# Substitutions in a minibinder against a small zinc finger protein

The starting design is a 74-residue minibinder that lays helices 3 and 4 against its target, a small CPxCG-related zinc finger protein. All structures and outcomes here are computed predictions, not measurements.

Target: MGTAAEDIVCPLCGEDHVVRYRIKGTADEFWMCPECESLWRPGADPHRSTEAYLSVYLEARGLDPGGVELERVER

Starting design: SDLFEEILAKIEEAIKNPTEEIVAEIKALLDEFLDEMEEEEEHELFDIKRGAHELNKKDPEAFREIMRVIKDKR

Folding the sequences together gives this model.
Amino acid sequence: MGTAAEDIVCPLCGEDHVVRYRIKGTADEFWMCPECESLWRPGADPHRSTEAYLSVYLEARGLDPGGVELERVER
Amino acid sequence: SDLFEEILAKIEEAIKNPTEEIVAEIKALLDEFLDEMEEEEEHELFDIKRGAHELNKKDPEAFREIMRVIKDKR
Repeated sequence: MGTAAEDIVCPLCGEDHVVRYRIKGTADEFWMCPECESLWRPGADPHRSTEAYLSVYLEARGLDPGGVELERVER
Repeated sequence: SDLFEEILAKIEEAIKNPTEEIVAEIKALLDEFLDEMEEEEEHELFDIKRGAHELNKKDPEAFREIMRVIKDKR
């Protein structure tokens, strides 16, 4: 459930919560800690550590990190 | 900026040889960078976090300490 994800403290940095995001203008959604930018792809468990982070995720999609806008996905 | 480049250089050094001294230097420089940071430099912070993630592979405690400095300055 989306509400449960807002209660998940980032297991890597501990400084914020894991939040659902979308790349604005696309259907590309993921979970991410807004503080450290650790990232969980769809289907990954945000209670567990991840090696993915935002810049690597965007580069893999051929996107320029400076030109991409993220939006928080709300219910 | 000169602080930004120095921070990145120190992070690269820490990735190769993580020591308490190098991590302390990164934290001090980052603290100064964040005090001087304006909206035009947010892309620089993005790159710093990218470097910190590479350091996390070698020294997860250093990663947490760096993110703590960023959080405390928000």

On binder helix 3, F46, K49, R50, H53 and E54 face the target's E35 to S38 stretch and the surface around its Y53, S55 and P65. On helix 4, F63, R64, M67, R68 and K71 cover target loops bearing L12, C13, E15 and C36. Each mutant is made from, and compared with, the best design so far.

## 1. R50->K/I70->K

This mutant ranks worse and has no reliable pose. R50 lies against the target's Y53 and S55 and forms a salt bridge with its E59, while I70 only grazes the target's E35. Lysine keeps the first site's charge and adds one at the second, and either change could be responsible.

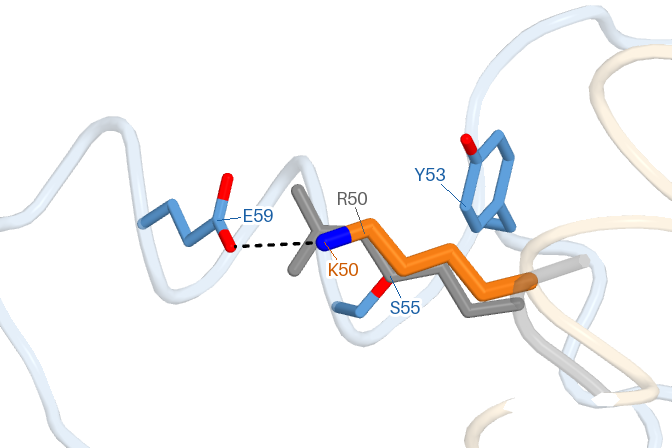
R50->K beside target Y53, S55 and E59, with the old side chain gray, the new one orange and target residues blue. Each close-up shows one of several predicted models, with close polar atoms joined by dashes; the text counts only contacts that most of the models share.

## 2. H53->G

The mutant is predicted to bind worse. H53 hydrogen-bonds to the backbone of target C36 and rests against target S38 and Y53. Glycine offers no side chain and tends to weaken helices, which may explain why no dependable pose emerges.

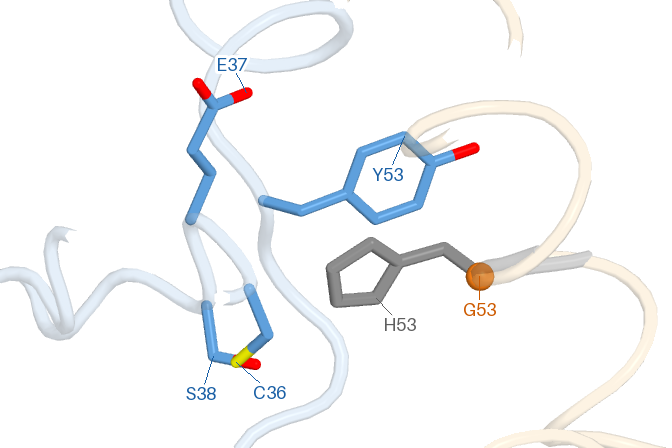
H53->G laid onto the earlier pose, with target C36, E37, S38 and Y53.

## 3. E54->W/M67->Y

By the model, this pair is less likely to bind. E54 hydrogen-bonds to the target's Y53, and M67 covers its C13 and C36. The aromatic replacements may be too bulky, but the mutant's placement is uncertain and their effects cannot be separated.

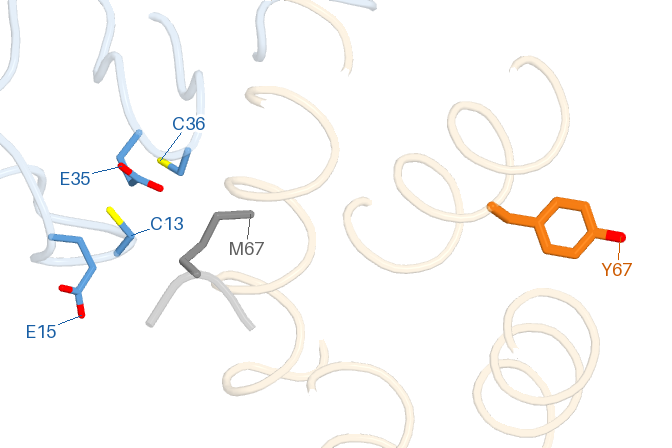
M67->Y laid onto the earlier pose, with target C13, E15, E35 and C36.

## 4. K49->V/R50->Q

The design ranks worse, with no convincing pose. Valine cannot reproduce K49's hydrogen bond to the backbone of target E35, and it suits helices less well. Glutamine also alters the side chain facing target Y53 and S55, so the cause remains open.

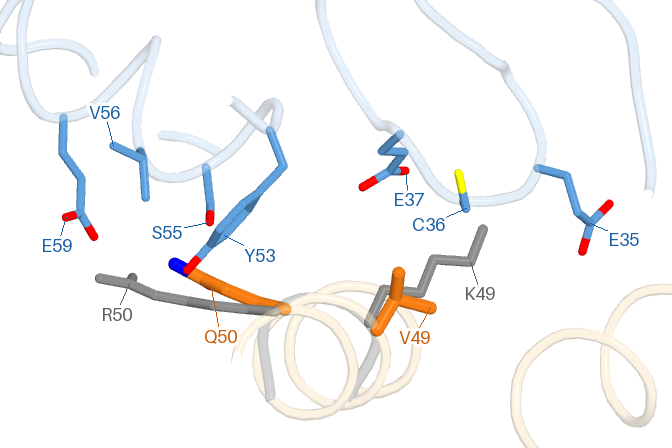
K49->V/R50->Q laid onto the earlier pose, with target E35, C36, E37, Y53, S55 and E59.

## 5. I70->L

The ranking is essentially unchanged. Leucine brushes the target's E35 as lightly as isoleucine does, suggesting a peripheral position. Binder R50 gains a hydrogen bond to target S55 without evident benefit, and the substitution is not kept.

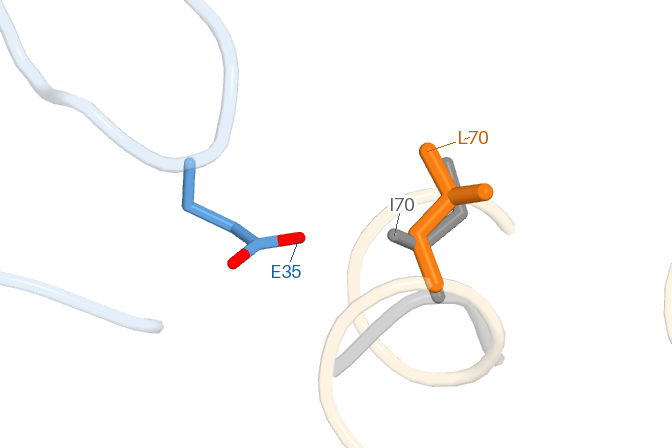
I70->L beside target E35.

## 6. F63->L

Leucine here makes binding less likely, by the model. F63 spreads its ring over the target's L12, C13 and C36. A smaller, branched side chain may cover this patch poorly, though the pose is too uncertain to show it.

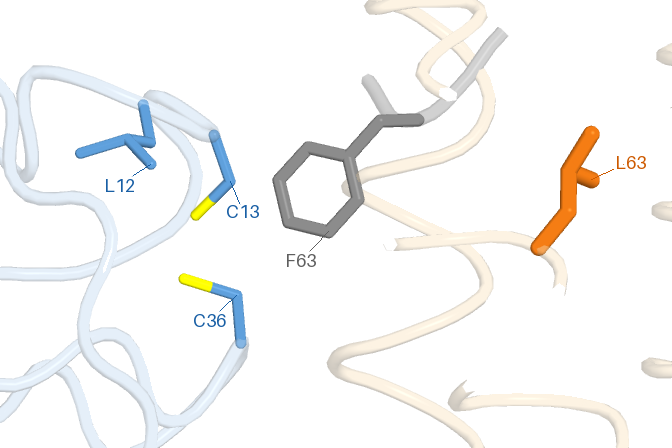
F63->L laid onto the earlier pose, with target L12, C13 and C36.

## 7. F63->M

Methionine also ranks worse and yields no trustworthy pose. It is hydrophobic and flexible but lacks a broad, flat face. Together with the leucine result, this suggests that the target's L12, C13 and C36 favor the ring's shape over hydrophobicity alone.

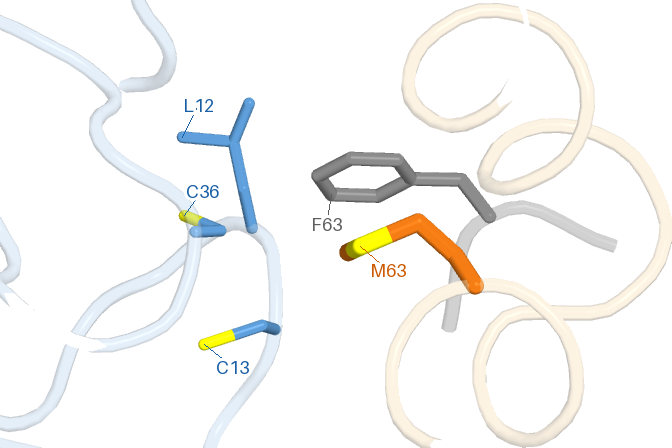
F63->M near target L12, C13 and C36.

## 8. M67->V

This mutant ranks about level with the starting design. Valine retains methionine's contacts with target C13 and C36 and adds one with E15. A compact side chain apparently fits, but the extra contact brings no clear gain, and M67 stays.

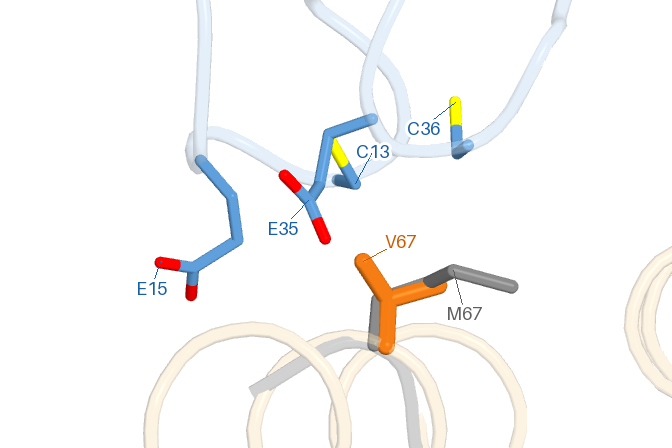
M67->V among target C13, E15, E35 and C36.

## 9. H53->R/R68->K

Predicted binding is worse, and the mutant cannot be placed reliably. A long arginine may fit poorly where histidine reaches the backbone of target C36. R68's salt bridge with target E15 may be disturbed too, so neither substitution can be singled out.

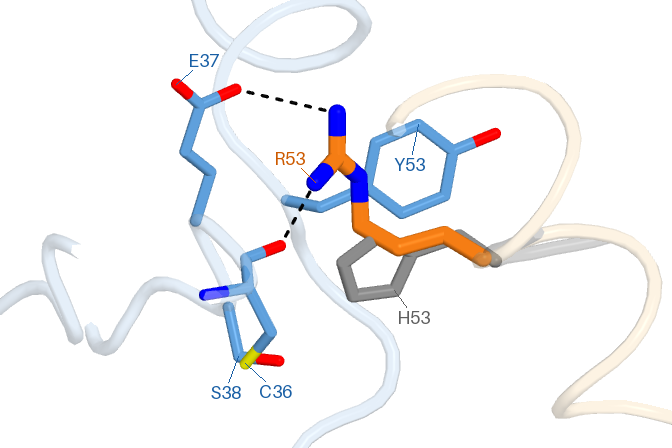
H53->R near target C36, E37, S38 and Y53.

## 10. H43->M

The mutant ranks better and becomes the best design so far. H43 has no consistent contact with the target, whereas methionine settles against its P65. The flexible nonpolar chain suits a proline ring and probably extends the hydrophobic contact beside binder F46.

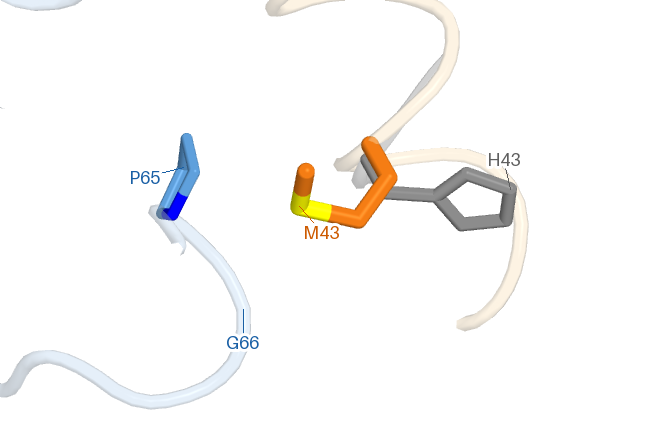
H43->M beside target P65 and G66.

## 11. F46->M/N56->R

This pair is predicted to bind better, and both substitutions are carried forward. M46 keeps phenylalanine's contacts with target L54, S55 and P65 but loses the one with E37. Where N56 only skims target L12, arginine lies against it and hydrogen-bonds to the backbone of target T50. That added reach is a plausible cause, although neither change is tested alone.

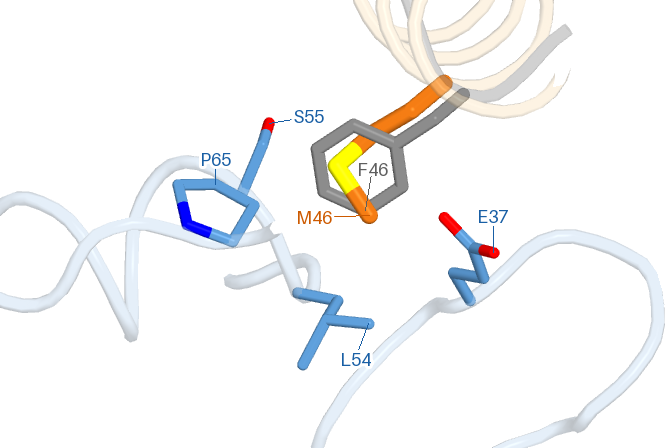
F46->M with target E37, L54, S55 and P65.

## 12. R68->K/K71->R

The mutant ranks far worse. R68 forms a salt bridge with target E15, and K71 lies against target E15 and E35. After the exchange, no credible pose remains. Both sites stay positive, so side-chain shape probably matters beside these glutamates.

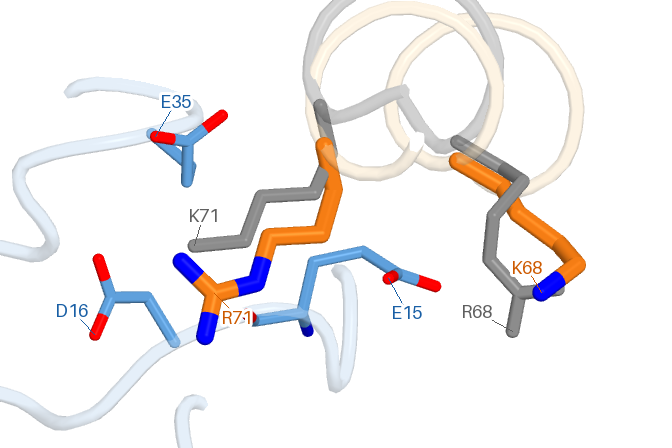
R68->K/K71->R near target E15, D16 and E35.

## 13. M67->I

With isoleucine, the design is more likely to bind, by the model, and the substitution is kept. Methionine touches target C13 and C36, while isoleucine also reaches E15 and E35. It branches near the backbone like valine but has one more carbon, which may fill the space more completely.

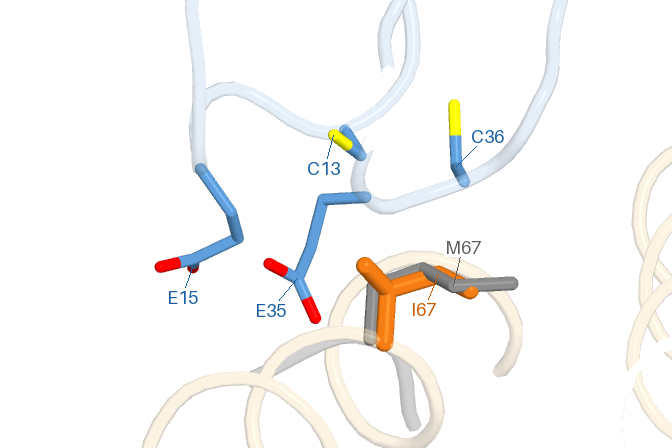
M67->I among target C13, E15, E35 and C36.

## 14. E54->Y/R68->S

These substitutions rank worse. Tyrosine loses E54's hydrogen bond to target Y53 and hardly meets that residue. Serine is too short to keep R68's packing and salt bridge with target E15. Either loss could account for the decline.

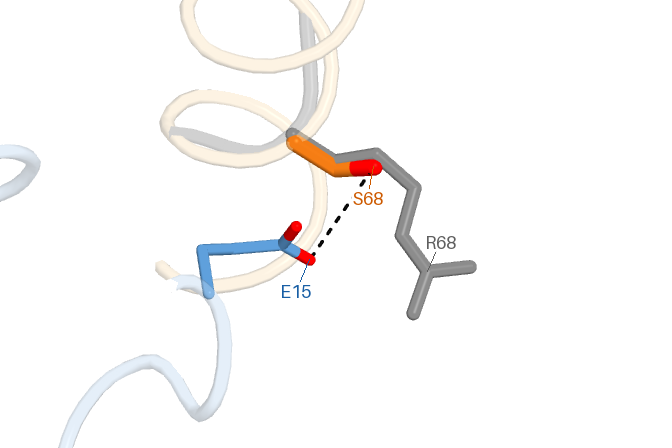
R68->S beside target E15.

## 15. R50->S/R68->K

The mutant is predicted to bind far better and becomes the best design so far. S50 keeps arginine's contact with target Y53 and its hydrogen bond to target S55, but gives up the salt bridge to E59. K68 still lies against target E15, also without a salt bridge.

The contacts do not explain the gain, and it cannot be assigned to one substitution. Serine may simply hold its hydrogen bond with less crowding. R68->K also appears in mutants 9 and 12, so suspicion there shifts toward H53->R and K71->R, although the backgrounds differ.

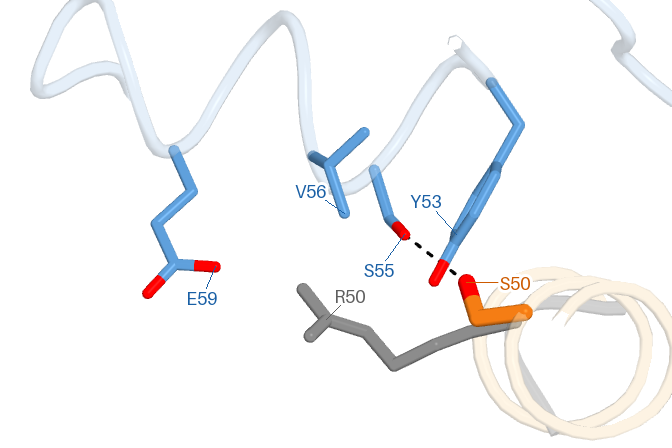
R50->S with target Y53, S55, V56 and E59.

## 16. I67->L/I70->L

This pair ranks far worse. L67 keeps target C13 and C36 but loses E15 and E35, while L70 now packs against target E35. Binder K71 loses its hydrogen bond to the E15 backbone and its contact with E35. New hydrogen bonds from binder R64 to the backbone of target P11 and L12 do not appear to compensate. Since I70->L alone is neutral in the starting design, the altered branching at 67 is the likelier cause.

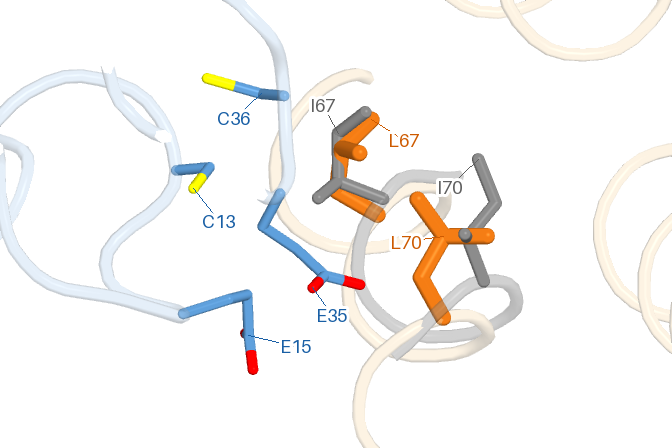
I67->L/I70->L with target C13, E15, E35 and C36.

## The final design

Mutant 15 is the best overall, carrying H43->M/F46->M/R50->S/N56->R/M67->I/R68->K. It ranks far better than the start, and its interface is predicted with confidence.

Final design: SDLFEEILAKIEEAIKNPTEEIVAEIKALLDEFLDEMEEEEEMELMDIKSGAHELRKKDPEAFREIIKVIKDKR

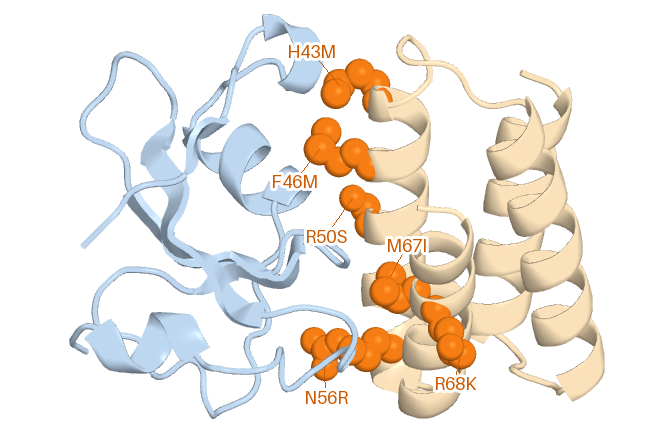
The final complex, with the target pale blue, the binder pale orange and side chains that differ from the start as orange spheres.

## What this target wants from a binder

On binder helix 3, the predictions favor nonpolar side chains at 43 and 46, both methionine here, around the target's P65. Polar contacts carry the rest of the helix: K49 to the target's E35 backbone and E37, a small S50 to its S55, H53 to its C36 backbone, E54 to its Y53 and a long R56 to its T50 backbone. Among these polar positions, only 53 is tested alone.

On helix 4, they favor an aromatic F63 over the target's L12, C13 and C36, with a beta-branched I67 beside it. Lysines at 68 and 71 meet the target's E15, and K71 also reaches its E35. Fit seems to count for more than the salt bridges from positions 50 and 68, both absent in the best design.

The predictions argue against glycine at 53 and leucine or methionine at 63. On evidence from paired substitutions only, they also discourage valine at 49, lysine or glutamine at 50, arginine at 53 or 71, aromatics at 54, leucine or tyrosine at 67, serine at 68 and lysine at 70.